User: The target is a toxin from Cyanophyceae, and the binder is a nanobody, numbered sequentially along its chain.

Target: MQGYWLSEQAELDYREILAFTLEQWGVDQFNQYADLLENTFDRLVEMPALGSRRDDIKPGFYRYRVGQHYIFYRIAEETVQIARILHIRRNATATFFEGLRF

Starting nanobody: QVQLVESGGRLVQTGGSLRLSCAASGDTAIIRAMGWFRQAPGKEREFVAAIRLSSGNTYYADSVAGRFTISRDNAKNTVALQMNSLKPEDTAIYYCAASYYVVNYRYIDYWGQGTQVTVSS

Backbone model:
């Protein structure tokens, strides 16, 4: 893989997750969770098949758990394209992935 | 609240070198990335270089790769941009940027006031 790239929606998801973590748990937990997410993105670049296929949500999509969130991604153009990062308790449906912009 | 202060912009000759510095103050423990953007007259602000503070990984625009080097100083809250082999097209206002995340360069949380770099022929 050449690397990873977040959709516009995934960047907003990422920002919201980190802002919430900072507000609720402070700077140390913010930095630890940010490291966890960044390291997980790198791991998916190295091993894209780690996620579970979720063609039921959208054809060609994968899901991988990190902490309290799922990373939803696809593999395109030799890149791990991160579509959304959603809390594990969210019931993700196909509408969450409409209008994605990379 | 983060404040960014750039320094080092000046007039230099084509082929010359220049080092810019940016000091961050305030709530700096939440900064995850720092970098530089530039804006030439009549053009859009463009990405120049960034460093991810967690890993030290650096990223460069194609137009400056091999000529510019971003680094952080021993002081935790300072980044520098070493600019070598300067060309007239490098003339711009250079802005320090910081974010509590920088993944795709789409969202910058803090900007400096800018420092002018002018490269004469």
């Amino acid at each position: 893989m050449q690397g990873y790239w977040l959709s516009e929606q995934a960047e907003l998801d990422y920002r919201e997750i980190l802002a919430f973590t900072l507000e609720q748990w402070g700077v140390d937990q913010f930095n630890q969770y940010a490291d966890l997410l960044e390291n997980t993105f790198d791991r998916l670049v190295e091993m894209p098949a780690l996620g579970s296929r979720r063609d039921d949500i959208k054809p060609g999509f994968y899901r991988y758990r990190v902490g309290q969130h799922y990373i939803f991604y696809r593999i395109a153009e030799e890149t791990v394209q991160i579509a959304r990062i959603l809390h594990i308790r969210r019931n993700a449906t196909a509408t969450f992935f409409e209008g994605l912009r990379f | 609240q983060v404040q960014l202060v750039e320094s080092g912009g000046r007039l230099v000759q084509t082929g010359g070198s220049l080092r810019l510095s940016c000091a961050a103050s305030g709530d700096t423990a939440i900064i995850r990335a720092m970098g530089w953007f530039r804006q030439a007259p009549g053009k859009e602000r463009e990405f120049v270089a960034a460093i991810r503070l967690s890993s030290g990984n650096t990223y460069y625009a194609d137009s400056v790769a091999g000529r510019f080097t971003i680094s952080r100083d021993n002081a935790k809250n300072t980044v520098a941009l070493q600019m070598n082999s300067l060309k007239p097209e490098d003339t711009a206002i250079y802005y320090c940027a910081a974010s509590y995340y920088v993944v795709n360069y789409r969202y910058i949380d803090y900007w400096g006031q800018g420092t002018q770099v002018t490269v004469s022929s």

Expert: All structures and binding outcomes discussed here are predicted by computation rather than measured in a laboratory.

User: What does the swap I30T in CDR1 do?

Expert: The mutant ranks about the same, so the parent sequence stays. Isoleucine rests against the target's L22 and F30, and threonine keeps both while also touching V27. This hydrophobic patch apparently accepts a smaller, partly polar side chain.

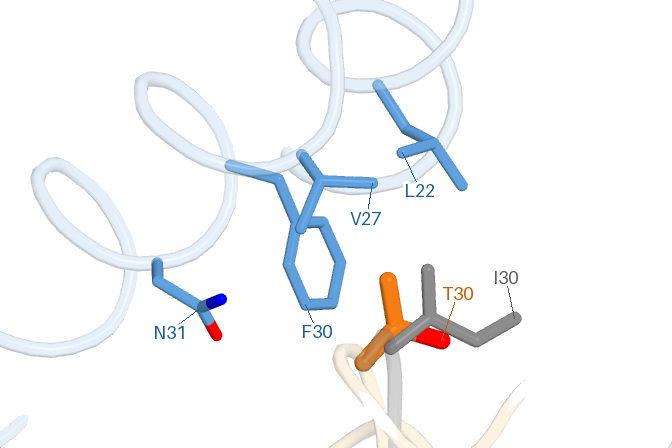
I30T beside the target's L22, V27, F30 and N31, with the old side chain gray, the new one orange and target residues blue. Here and below, any dashes link polar atoms that lie close in one sampled model; a bond that most other predictions lack is treated as absent in the text.

User: What about R32M, also in CDR1?

Expert: It is predicted to destabilize the complex severely and is dropped. Arginine lies against the target's F30 and A34, hydrogen-bonds to N31 and forms salt bridges with D35 and E38. The mutant has no reliable pose, plausibly because neutral methionine cannot pair with those acids.

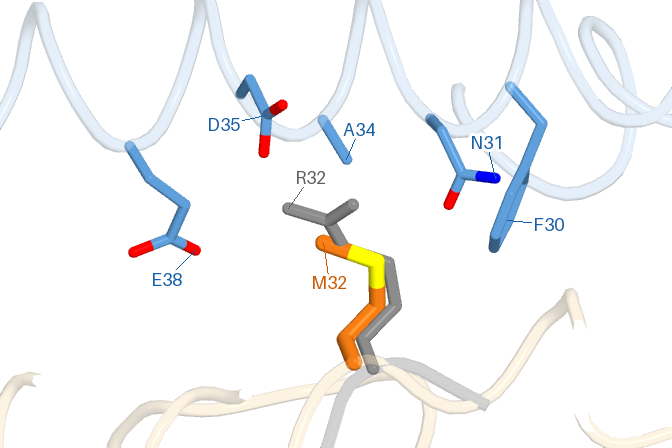
R32M with the target's F30, N31, A34, D35 and E38.

User: And A29S in the same loop?

Expert: No real change is expected, and the swap is not kept. Either residue hydrogen-bonds to the target's N31 through its backbone, which may be why the side chain matters little.

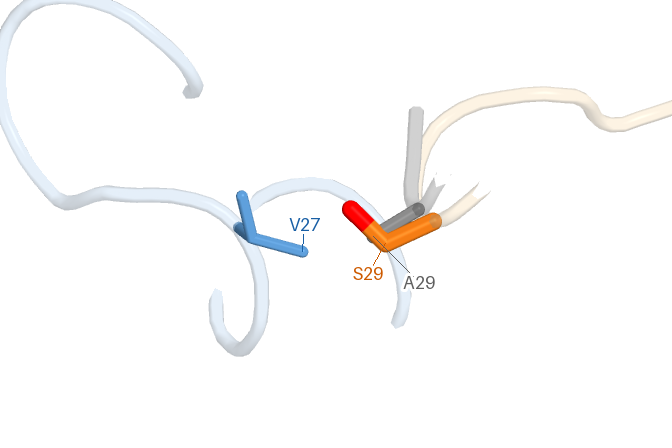
A29S near the target's V27.

User: What if I30T is combined with S54R in CDR2?

Expert: This mutant is expected to be a stronger binder and becomes the parent sequence. T30 again touches the target's L22, V27 and F30. Position 54 trades serine's hydrogen bond to the target's E38 for contact with N31 and a salt bridge to D35, while the binder's R52 gains a salt bridge to E38. Since I30T alone was neutral, the benefit probably comes from S54R bringing positive charge to this acidic helix.

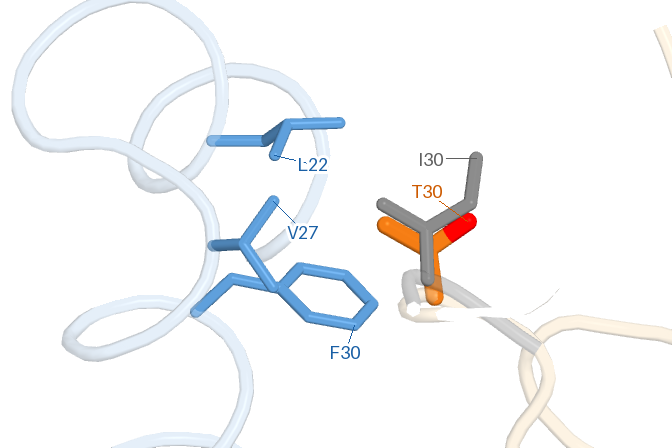
I30T with the target's L22, V27 and F30.

User: How does A29S fare with Y105W and Y107N in CDR3?

Expert: The modelled interaction gets stronger, and all three swaps enter the parent sequence. S29 keeps the backbone bond to the target's N31, and neither residue at 105 makes lasting contact. N107 replaces tyrosine's packing against the target's E11, L12 and R15 with a hydrogen bond to E11. That bond may help, but no mutant isolates its effect.

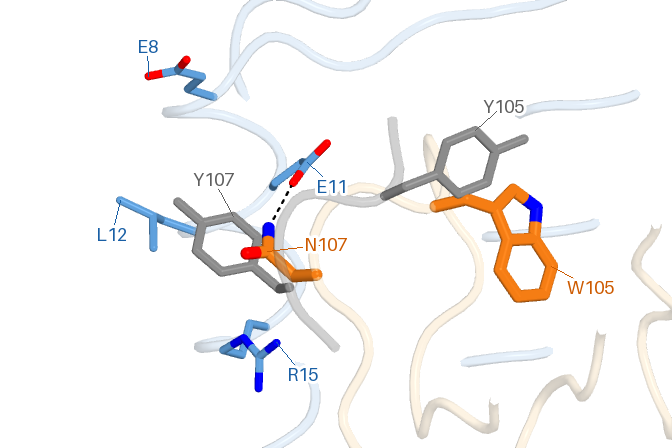
Y107N and Y105W with the target's E8, E11, L12 and R15.

User: What happens with S29T, R32K and V103A?

Expert: The mutant ranks far worse and is discarded. Without a dependable pose, there are no new contacts to compare with S29's backbone bond, R32's network or V103's packing against the target's L6, E11 and Y14. Lysine keeps the charge but may not reproduce arginine's hydrogen bonding, although the other swaps could share the blame.

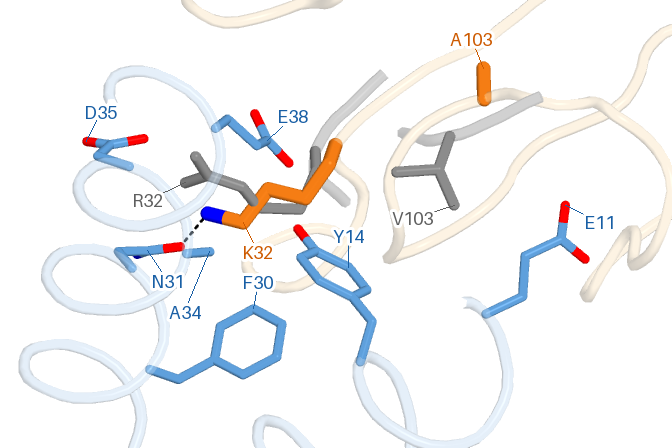
R32K and V103A with the target's E11, Y14, F30, N31, D35 and E38.

User: What about R106N and D109E in CDR3?

Expert: The ranking hardly moves, so the parent sequence stands. E109 preserves aspartate's salt bridge to the target's R15. R106 had salt bridges to the target's E8 and E11, a hydrogen bond to the L6 backbone and contact with W5, whereas asparagine only grazes W5 and E11. The contacts don't explain why that loss costs so little.

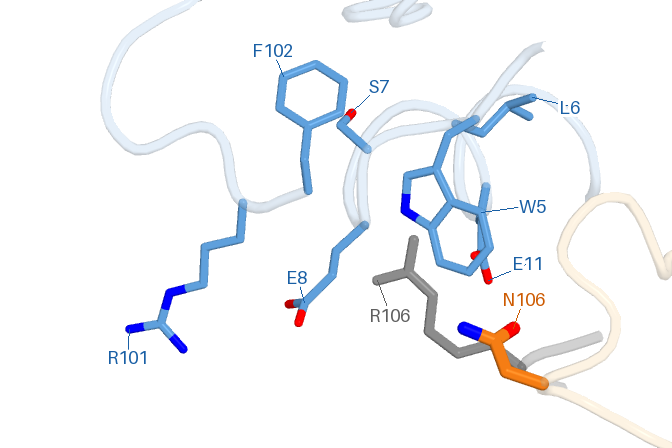
R106N with the target's W5, L6, E8 and E11.

User: And S29R with Y101L in CDR3?

Expert: These swaps are expected neither to help nor to hurt, and are left out. R29 keeps the backbone bond and also touches the target's V27. L101 loses tyrosine's hydrogen bond to the target's R15 but lies against E11, Y14 and R15. Nearby gains and losses may offset each other: the binder's N107 now leans on the target's E11, for instance, while its N104 stops bonding to it.

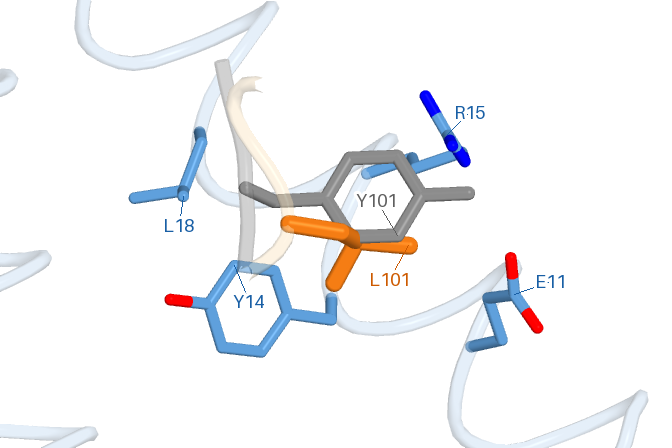
Y101L with the target's E11, Y14, R15 and L18.

User: What do R32H and N107S do together?

Expert: They are predicted to destabilize the complex greatly, and neither is kept. S107 still hydrogen-bonds to the target's E11, now through its backbone too. H32 retains the target's N31 and A34 but loses F30 and the salt bridges to D35 and E38. Histidine is shorter and mostly uncharged, making it the likelier cause.

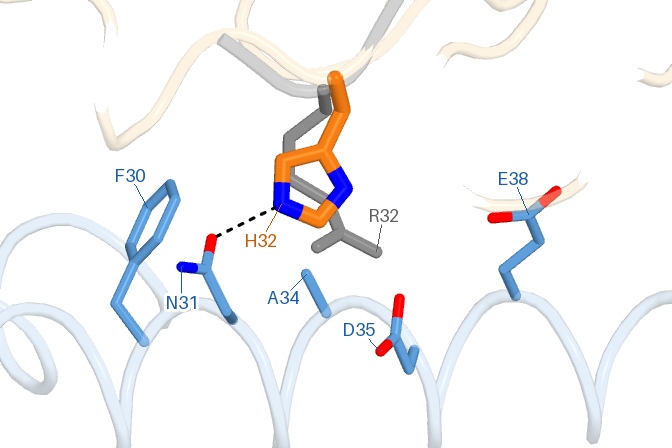
R32H with the target's F30, N31, A34, D35 and E38.

User: How about R54G, N104K and N107P?

Expert: A weaker binder is expected, so the parent sequence stays. The pose shifts, and G54 gives up the salt bridge to the target's D35. K104 loses asparagine's bond to the target's L6 backbone, though it still touches W5 and bonds with E11 and the backbone of the target's F102. P107 trades its hydrogen bond to E11 for contact with the target's R15. Any of these changes could contribute.

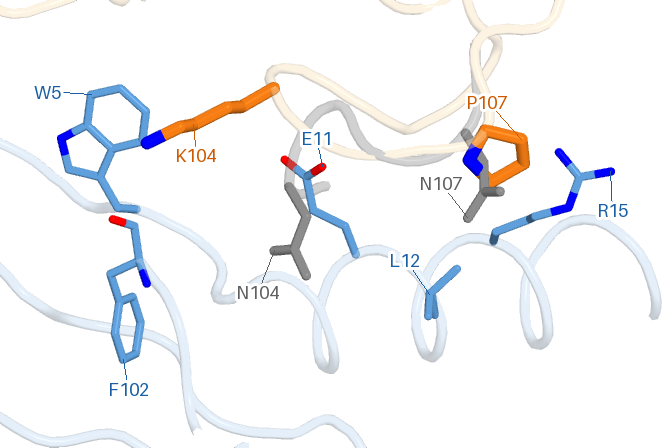
N104K and N107P with the target's W5, E11, R15 and F102, the old binder laid onto the new pose.

User: What about Y101F with N107R?

Expert: The modelled interaction is essentially unchanged, and the mutant is set aside. F101 lacks the hydroxyl for bonding to the target's R15 and sits against L6 and Y14. R107 turns the hydrogen bond with the target's E11 into a salt bridge and touches L12. The acid seems to accept either partner.

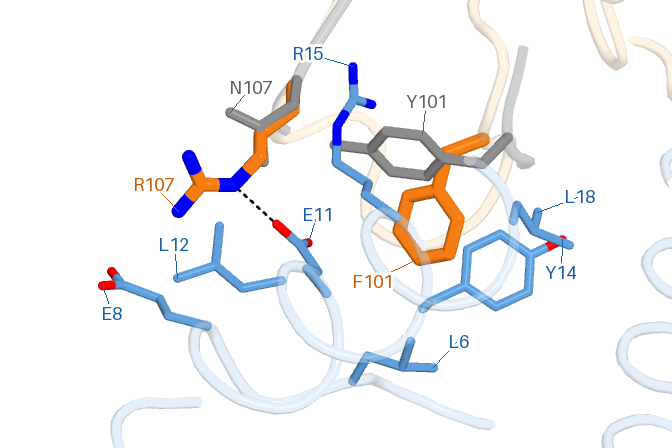
Y101F and N107R with the target's L6, E11, L12, Y14 and R15.

User: And R32L, V102L and D109E?

Expert: This mutant ranks far worse and is rejected. No trustworthy pose emerges. In the parent sequence, V102 only brushes the target's Y4 and Y14, and D109 pairs with R15, as glutamate also did earlier. Suspicion therefore falls mainly on L32, which cannot form salt bridges to the target's D35 and E38.

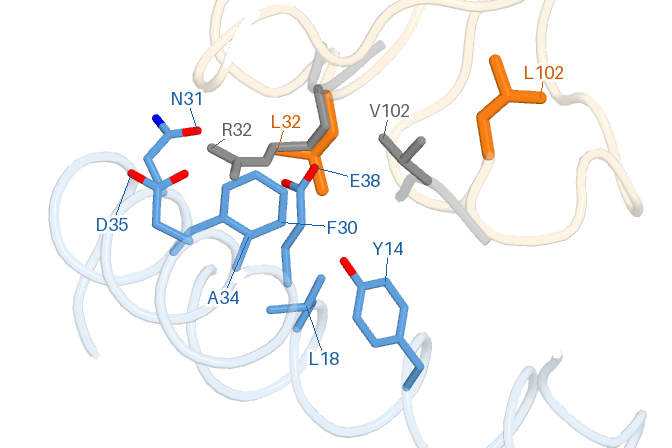
R32L and V102L with the target's Y14, F30, N31, D35 and E38.

User: What does Y101Q do alone?

Expert: It ranks level with the parent sequence, which is retained. Glutamine still touches the target's R15 but loses the hydrogen bond to it and the contact with Y14. An aromatic ring appears unnecessary here in this pose.

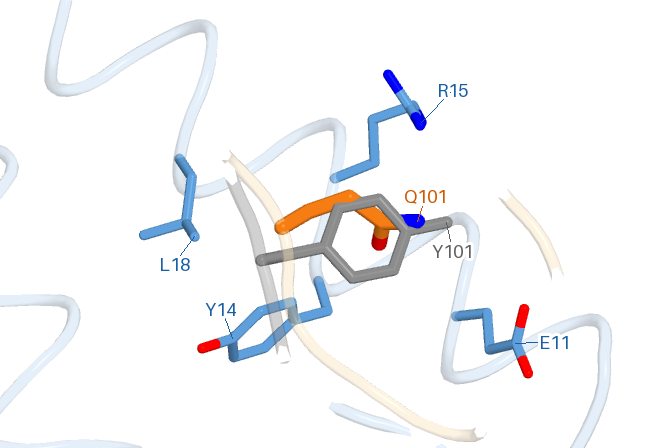
Y101Q with the target's E11, Y14, R15 and L18.

User: What about T30A, R52D in CDR2 and Y100F in CDR3?

Expert: The combination is expected to hurt badly and is dropped. It yields no credible pose. In the parent sequence, T30 covers the hydrophobic patch, Y100 lightly touches the target's R15, L18 and F30, and R52 bonds to the target's Y4, touches E38 and pairs with D42. Aspartate could be repelled by those acids, but the swaps' effects cannot be separated.

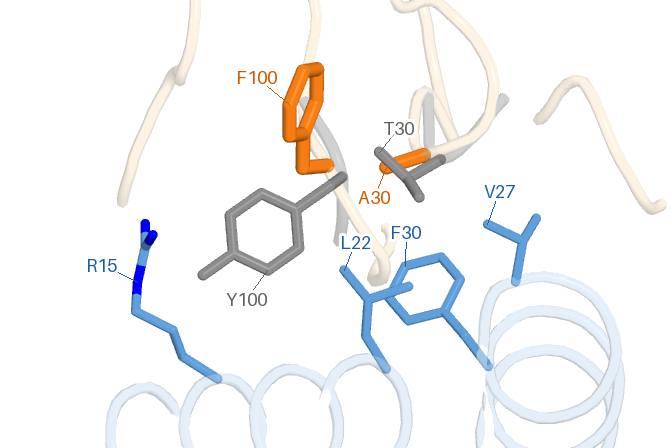
T30A and Y100F with the target's R15, L22, V27 and F30, the mutant laid onto the earlier pose.

User: And S29R by itself?

Expert: The predicted stability is much the same, so serine stays. The backbone bond to the target's N31 persists, and arginine's added contact with V27 brings no evident benefit.

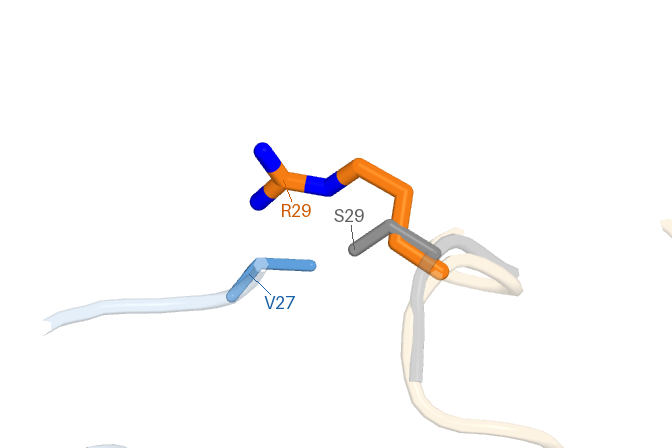
S29R near the target's V27.

User: What does S99G in CDR3 do?

Expert: It is predicted to stabilize the complex and joins the parent sequence. Neither residue makes steady contact with the target, but the pose shifts. The binder's framework F47 and CDR2 Y59 now meet the target's W5. Its R52 hydrogen-bonds to the target's Y14 instead of Y4 and stops packing against E38, while its R54 leaves N31. Glycine's flexibility may let the loop settle differently.

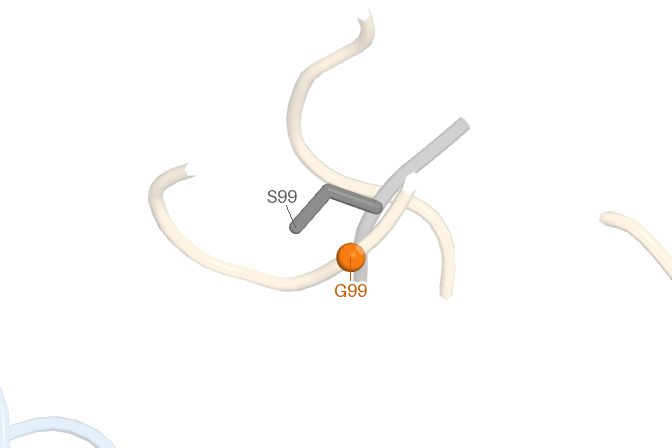
S99G, with no target residue close enough to be drawn.

User: How does Y100L fare?

Expert: It ranks about the same and is not adopted. Like tyrosine, leucine nestles against the target's Y14, R15, L18 and F30, though the binder's N107 loses its packing against R15. Nonpolar bulk seems sufficient here.

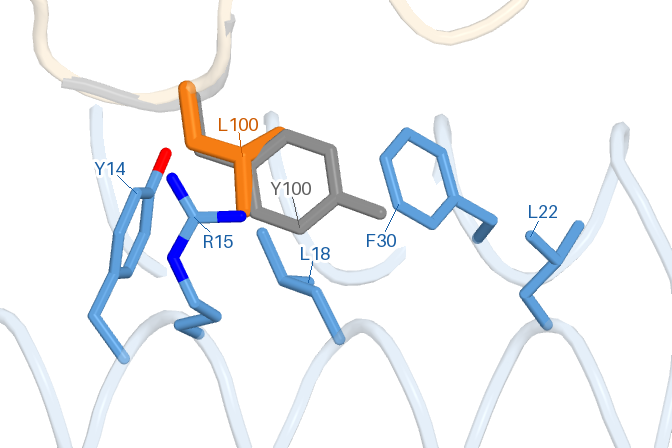
Y100L with the target's Y14, R15, L18, L22 and F30.

User: What about R52F and Y59F?

Expert: The modelled interaction gets much weaker, and the parent sequence stays. F52 touches the target's E38 but loses the salt bridge to it and the hydrogen bond to Y14. F59 leaves the target's W5 and only skims Y4, and several CDR3 contacts disappear. Losing the charge is a plausible cause, though neither swap is isolated.

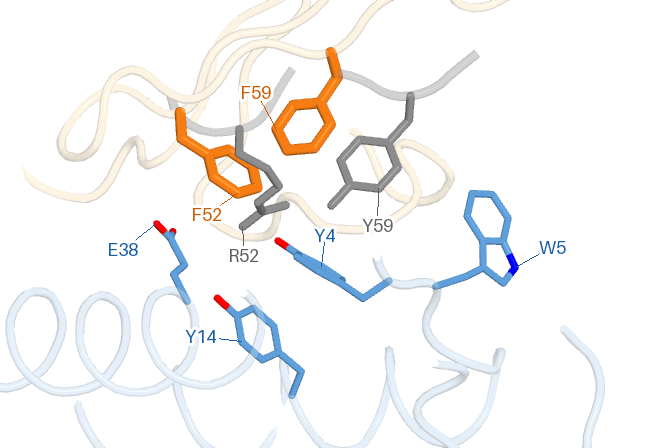
R52F and Y59F with the target's Y4, W5, Y14 and E38.

User: Which design is best overall, and what does this target want?

Expert: The best carries A29S, I30T, S54R, S99G, Y105W and Y107N. It ranks far better than the start, with a confidently predicted interface.

Its sequence is: QVQLVESGGRLVQTGGSLRLSCAASGDTSTIRAMGWFRQAPGKEREFVAAIRLRSGNTYYADSVAGRFTISRDNAKNTVALQMNSLKPEDTAIYYCAAGYYVVNWRNIDYWGQGTQVTVSS

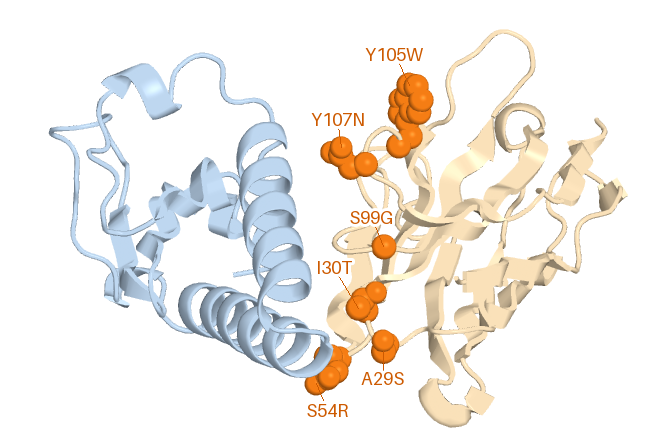
The final complex, with the target pale blue, the binder pale orange and side chains that differ from the start as orange spheres.

The predictions favor arginines facing the target's acidic helix: the binder's R32 pairs with D35 and E38, R52 with E38, and R54 with D35. They also favor nonpolar surface, with the binder's threonine or isoleucine at 30 against the target's L22 and F30, and tyrosine or leucine at 100 against Y14, L18 and F30. Glycine at 99 is preferred, giving a pose in which the binder's F47, Y59 and V103 gather around the target's W5.

Elsewhere, the modelled interface suits a hydrogen-bond donor at binder position 107 for the target's E11, and an acid at 109 for its R15. Binder positions 29 and 101 look tolerant, at least in the earlier pose. The predictions argue most strongly against replacing the binder's R32 or R52: every mutant that does so ranks far worse, although only R32M shows this as a single swap.